Client: How can a small helical binder hold on to a surface where charged side chains sit among prolines and aromatic rings? Covering the nonpolar parts risks burying polar groups without partners. My target is a DUF1643 domain-containing protein from the PVC group.

Target sequence: MFNECIFSPDRKYRYVLKHRWDDLMPEKACMWIGLNPSTADEQQLDPTLRRIKGFCVSHEFNCFHMLNIFAFRATDPKVMKLEDDPTGPENDRWLKEISDNCPLVVACWGTHGRHVGRSDAVIKLFSDHGKTLHCLGQTKEGYPVHPLYIPADAALKIL

Starting minibinder: MKKPFEDFLKMLEDLSEEERENDIKTFNQLLKNEFEDDPELAAEFEKEFKIFLKEYDEYLKSQ

Structure prediction before any mutation:
Amino acid sequence: MFNECIFSPDRKYRYVLKHRWDDLMPEKACMWIGLNPSTADEQQLDPTLRRIKGFCVSHEFNCFHMLNIFAFRATDPKVMKLEDDPTGPENDRWLKEISDNCPLVVACWGTHGRHVGRSDAVIKLFSDHGKTLHCLGQTKEGYPVHPLYIPADAALKIL
Amino acid sequence: MKKPFEDFLKMLEDLSEEERENDIKTFNQLLKNEFEDDPELAAEFEKEFKIFLKEYDEYLKSQ
């Protein structure tokens, strides 16, 4: 179903999930950055990726890249938080490289992104890289909101 | 949270019964995980979500 998944060699980390649903037009890709990959979304669209696709379609994209601030594969964030290296050794490289090919980068990792200061580190990473982060909204503490917790027609904002 | 729940339920309309059950389970788990550090807020969202699920189930039975 998905065009590409990029894993670490031991498959503990998933760095990139690519989905393109239209071959008739040139690729126009939107990049999304969540908290951490769930194994539930590797074979088919889950509700999060379906909502993301809906946002992409409404902004005339035909492809998304799903990345995460932590690349460690876990359905439960508590398991991810117990991992010694939840980010993954190649994750910052993939975040930068994919962003170079996407005119729009949307952050949606939520409050758990405070773990080990990772939210601030990623924001600095993209600032240093000269790439603007967007979001659908921010929590009370300022973290970019998960797409299922905001209306489907929410406007994109600069983070 | 009324609008996001309504929009989530709209996404379920074209899914099989098994897919809908899996999506509802996933959504509920995401809510619990997202708000685990604020159990009062998490309980509020879970309560509202259960109400919307009940209304949706009644809608399906009326078709």

Consultant: The structures and outcomes we discuss all come from computational prediction, not measurement. Each step is compared with the incumbent, the best design so far. Initially that is the starting minibinder, which has no reliable placement on the target.

Client: What does L30F do in the binder's second helix?

Consultant: It is predicted to be deleterious. An aromatic ring replaces a branched aliphatic side chain, but neither version docks convincingly, so no contacts explain the difference.

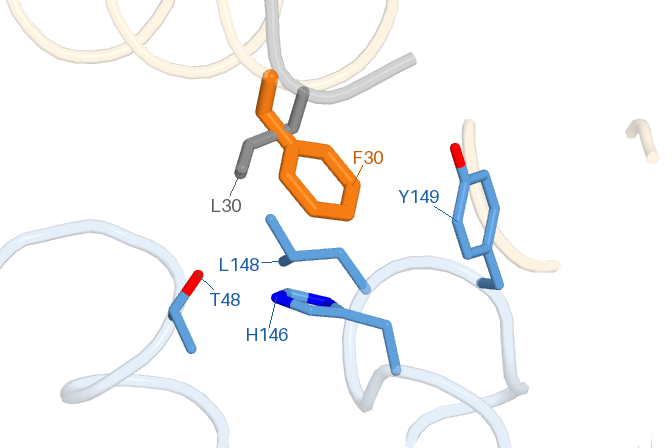
L30F near target T48, H146, L148 and Y149, with the old side chain gray, the new one orange and target residues blue. These views use one predicted model apiece and draw its polar contacts as dashes; the text goes by what most predictions agree on, which may be fewer bonds.

Client: And F8E, in the first helix?

Consultant: The prediction is deleterious here too. Trading a hydrophobic ring for a carboxylate may cost nonpolar packing, though without a dependable pose that is conjecture.

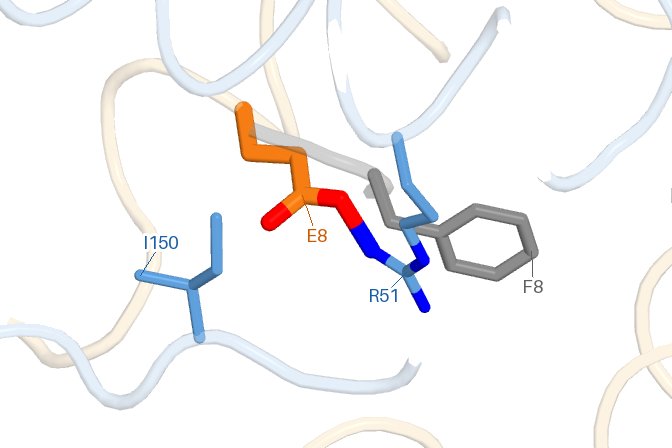
F8E beside target R51 and I150, with the old binder laid onto the new pose.

Client: What about D7W next door?

Consultant: It is also predicted to be deleterious. A bulky indole replaces a small acid, and the binder's placement remains unresolved.

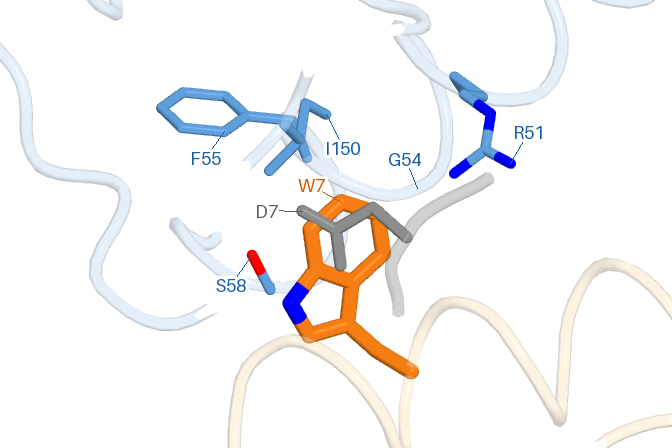
D7W near target R51, F55 and I150, with the old binder laid onto the new pose.

Client: How does D7L/E34R fare?

Consultant: The pair comes out as deleterious in the prediction. It removes an acid from each of the first two helices and adds a positive charge, without yielding an interpretable interface. The starting design remains the incumbent.

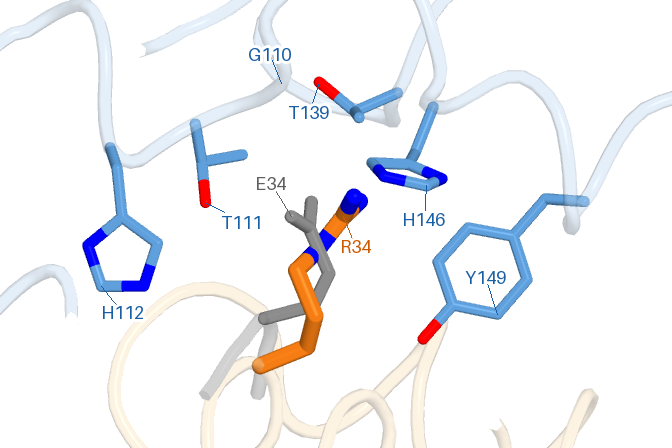
E34R with target T111, H112, H146 and Y149.

Client: What happens with D23N/N33F, both in helix 2?

Consultant: This is predicted to be beneficial and becomes the incumbent. A credible pose appears, with binder N23 resting against target P47. Binder F33 lies among target L35, P77, K78 and H112, and its backbone hydrogen-bonds to H112. Removing a charge beside a proline could help, as could the added ring, but this step cannot separate them.

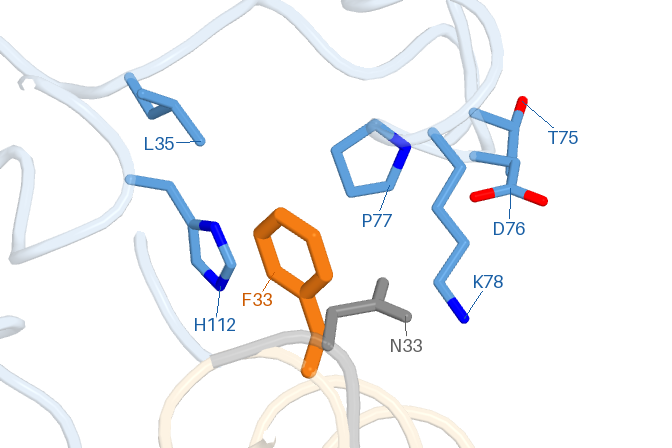
N33F among target L35, P77, K78 and H112.

Client: From there, what about F33Y/D37P?

Consultant: It is predicted to be strongly deleterious, and the pose becomes uncertain. Binder D37, in a loop, forms a salt bridge with target R114 that proline cannot make. Tyrosine also adds a hydroxyl to the ring at 33, so either substitution could be responsible.

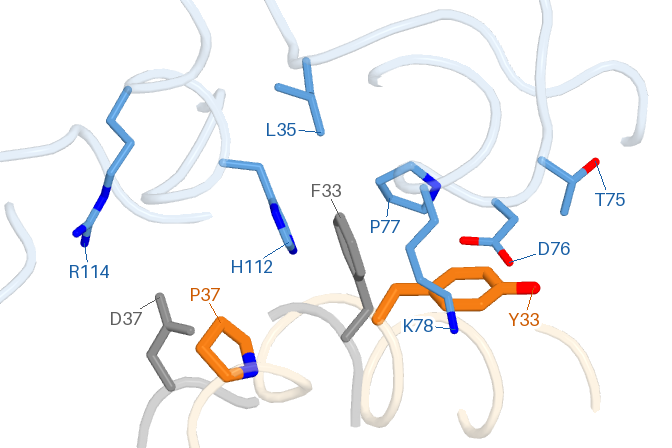
F33Y/D37P with target P77, K78, H112 and R114.

Client: And T26M/F33H?

Consultant: The predicted effect is severely deleterious, with no trustworthy docking. Binder T26 touches target P47, where a longer methionine may fit poorly, while histidine makes position 33 more polar.

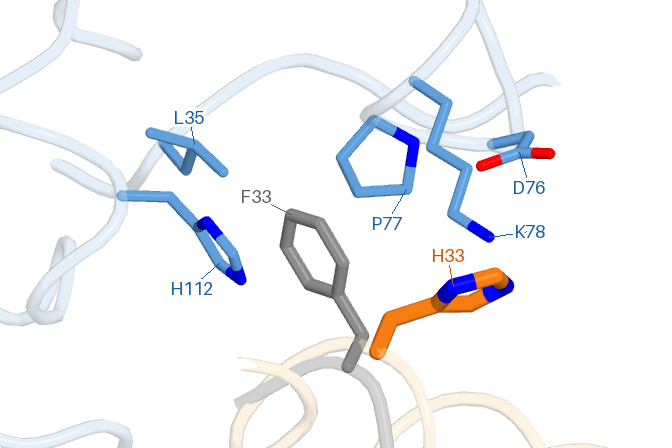
F33H near target L35, P77, K78 and H112.

Client: What does L31M/F33S give?

Consultant: A strongly deleterious prediction. In the incumbent, binder L31 lies against target Y149 and hydrogen-bonds to it through the backbone. A more flexible methionine might unsettle that arrangement while serine removes the ring at 33, but the variant has no clear pose to inspect.

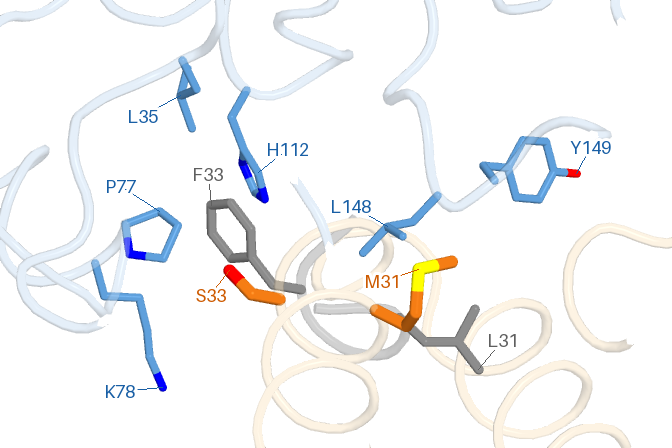
L31M/F33S with target P77, H112, L148 and Y149.

Client: How about F33R/E36G?

Consultant: That is predicted to be highly deleterious, leaving the placement undefined. Glycine removes binder E36's salt bridge to target K78 and its packing against H112, and tends to loosen helices. Arginine at 33 would also bring positive charge near that lysine.

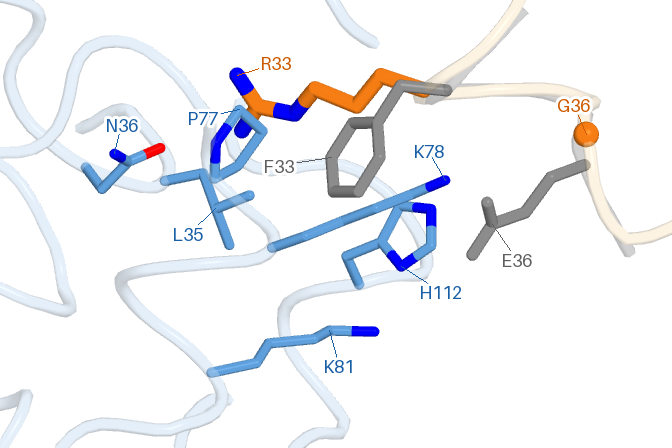
F33R/E36G near target K78, K81 and H112, with the variant laid onto the earlier design's pose.

Client: And M11W/F33L?

Consultant: Again the prediction is strongly deleterious, with no settled pose. Binder M11, in helix 1, fits against target P47, R50 and R51, a space that may not accept a rigid indole. The leucine's share is unknown.

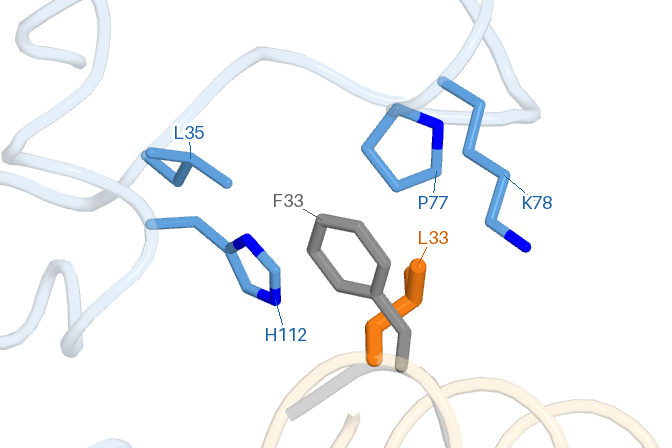
F33L near target L35, P77, K78 and H112, with the variant laid onto the earlier design's pose.

Client: What of P4F/N23L?

Consultant: The pair is predicted to be severely deleterious. Binder P4 nestles against target Y149, I150 and P151, and binder N23 against target P47. Neither contact can be traced afterward, suggesting that extra hydrophobic surface is not enough by itself.

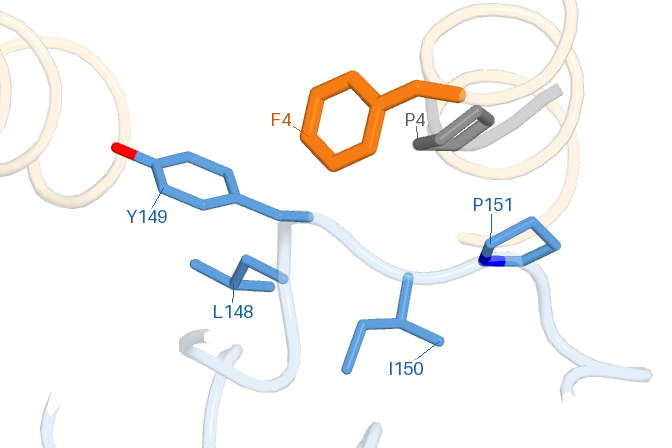
P4F beside target L148, Y149, I150 and P151.

Client: What does E34A do alone?

Consultant: It is predicted to be strongly deleterious. Binder E34 leans on target Y149, and trimming it to a methyl group leaves no reliable pose. This isolates the glutamate side chain as important, although its reach and its charge could each matter.

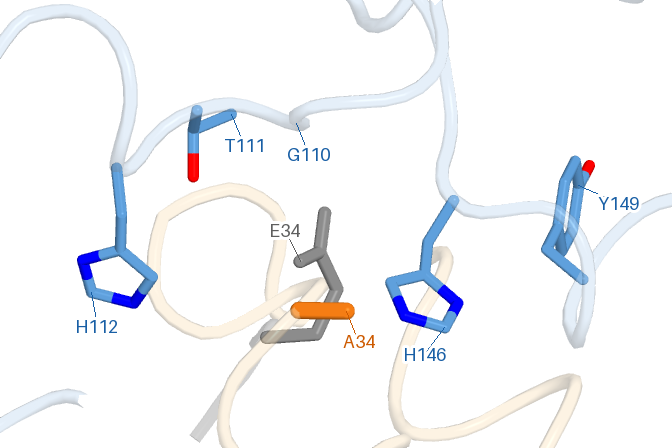
E34A with target G110, T111, H112, H146 and Y149.

Client: And N23F/F33N?

Consultant: Highly deleterious, according to the prediction, and the docking is uncertain. A large ring replaces the small amide beside target P47, while position 33 returns to asparagine. Both hydrophobic replacements of binder N23 fare badly, hinting at a preference for the amide, though neither comes alone.

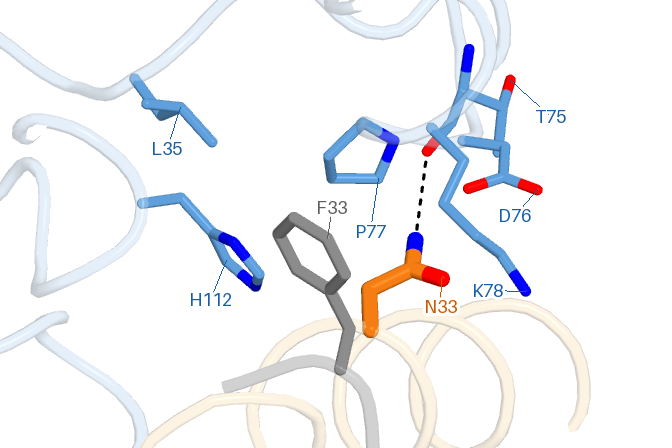
F33N near target L35, P77, K78 and H112.

Client: How does F33Y/F35N compare?

Consultant: It is predicted to be strongly deleterious, so D23N/N33F stays the incumbent. Binder F35 packs against target Y149, and asparagine would give up that aromatic contact. With no dependable pose and tyrosine arriving too, the cause stays open.

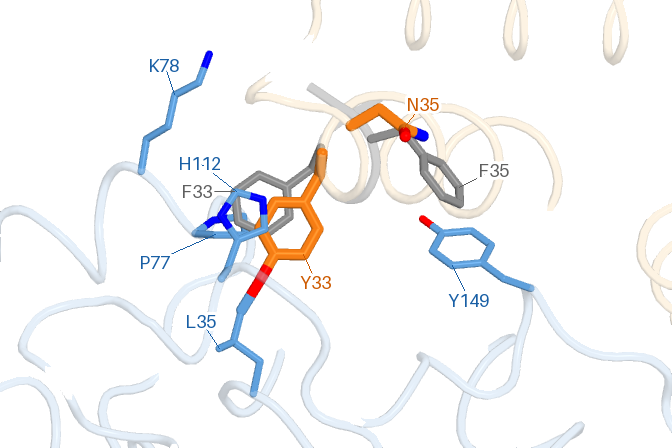
F33Y/F35N with target P77, K78, H112 and Y149.

Client: What about F5L, in helix 1?

Consultant: This substitution is predicted to be beneficial and is carried forward. Neither residue makes lasting contact with the target. Elsewhere, binder E34 gains packing against target H146, while binder M1 leaves target Y149 and binder E36 loses its salt bridge to target K78. The effect seems indirect, perhaps through how the helices settle together.

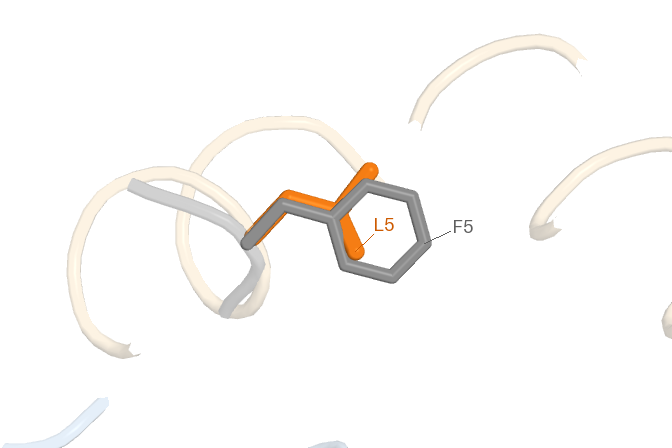
F5L, with no target residue close enough to be drawn.

Client: With that in place, what does D7W/L31V do?

Consultant: The predicted result is severely deleterious, with no secure placement. Binder D7 hydrogen-bonds to the backbone of target A152, which tryptophan is unlikely to reproduce, even though it removes a like charge near target D153. Valine at 31 is shorter and less suited to a helix, possibly compromising contact with target Y149.

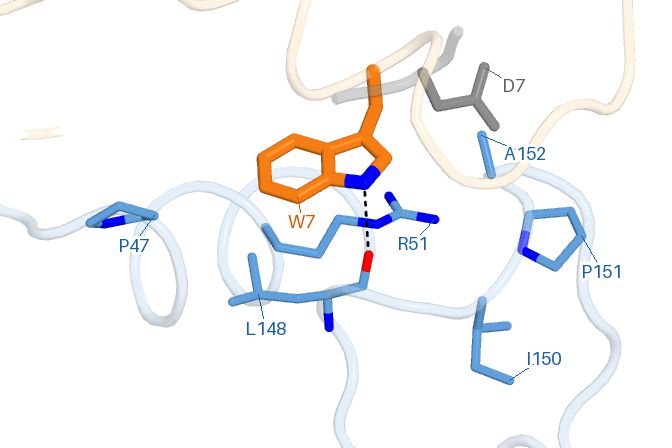
D7W near target R51, I150, P151 and A152.

Client: And E17P/L30Q, in helix 2?

Consultant: Together they are predicted to be beneficial, giving a new incumbent. Where binder L30 touches target Y149, Q30 instead hydrogen-bonds to target D46 and T48 and lies against L148. Glutamine plausibly suits this mixed patch because it has a polar tip on a nonpolar stem.

Position 17 has no persistent target contact before or after, but proline near the helix's start may contribute. Binder E19 gains a salt bridge and N23 a hydrogen bond, both with target R50. A backbone hydrogen bond to target R51 shifts from binder D7 to P4, and binder F8 loses contact with target L148.

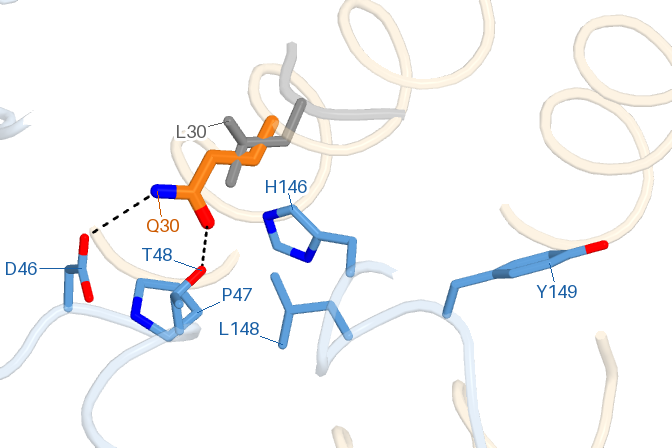
L30Q among target D46, T48, L148 and Y149.

Client: What happens with F33K/E34N?

Consultant: It is predicted to be strongly deleterious, and the pose is no longer reliable. Binder E34 by now packs against target G110 and H146 and hydrogen-bonds with T111. The shorter, neutral asparagine may not maintain that fit, and lysine at 33 would sit near target K78.

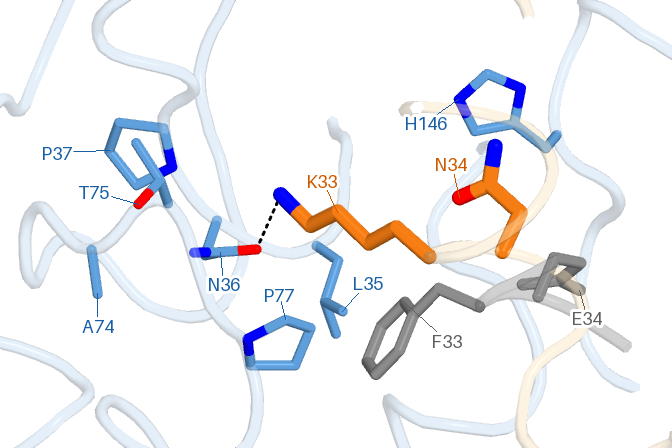
F33K/E34N with target L35, T75, P77 and H146.

Client: And L9R/F33N?

Consultant: The prediction is beneficial, and both substitutions are kept. Binder N33 retains packing against target P77 and the backbone hydrogen bond to H112, so the ring is dispensable in this background. Position 9, in helix 1, stays off the target with either residue. Binder M11 trades target P47 for R51, binder E36 gains packing against target K78, and binder E34 loses its contact with target G110 and its backbone bond to T111. These shifts do not clearly explain the gain, and neither substitution can claim it alone.

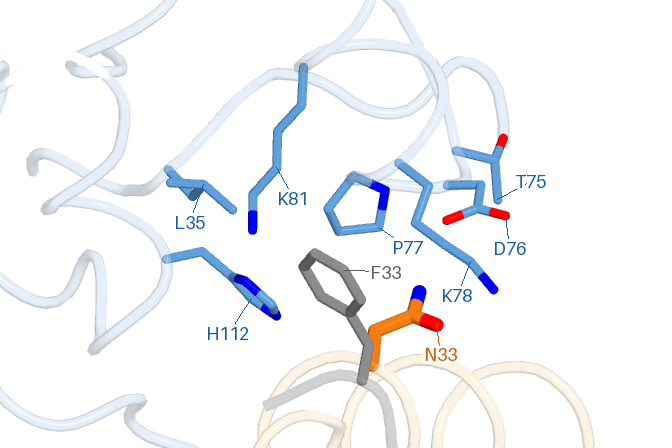
F33N beside target L35, P77, K78 and H112.

Client: Which design is best overall?

Consultant: The one carrying F5L/L9R/E17P/D23N/L30Q, with position 33 back at its original asparagine. It is predicted to be far better than the start and has a confidently modelled interface.

Final sequence: MKKPLEDFRKMLEDLSPEERENNIKTFNQQLKNEFEDDPELAAEFEKEFKIFLKEYDEYLKSQ

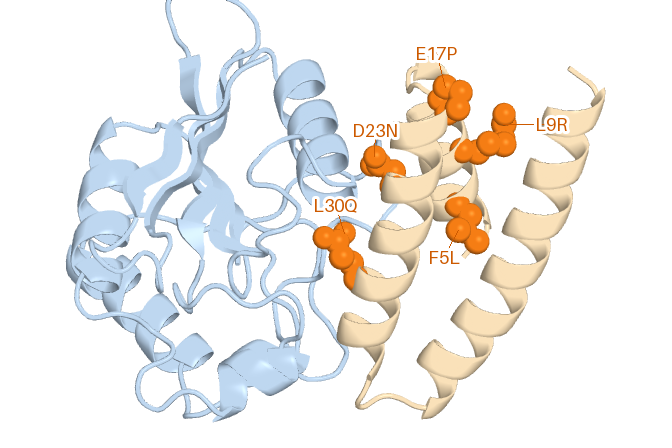
The final complex, with the target pale blue, the binder pale orange and side chains that differ from the start as orange spheres.

Client: So what does this target want from a binder?

Consultant: The predictions favor close nonpolar packing with well-placed polar partners. Binder F8, T26 and F27 cover target P47, while binder P4, F27, L31, F35 and L41 cover the target stretch from L148 to P151. Neutral amides appear to suit binder positions 23 and 30, the first reaching target R50 and the second D46 and T48. Acids serve at binder 19 and 37, opposite target R50 and R114, and at binder 7, against the backbone of target A152. Glutamate at binder 34, beside target H146, has direct support from a single substitution. Binder 33 can be phenylalanine or asparagine, depending on background, with its backbone bonded to target H112.

The predictions disfavor shortening binder E34, making F8 acidic, or placing large rings at 7 or 30. Hydrophobic replacements at 23 and extra bulk at 4 or 11 also look unfavorable, though that evidence comes only from paired substitutions.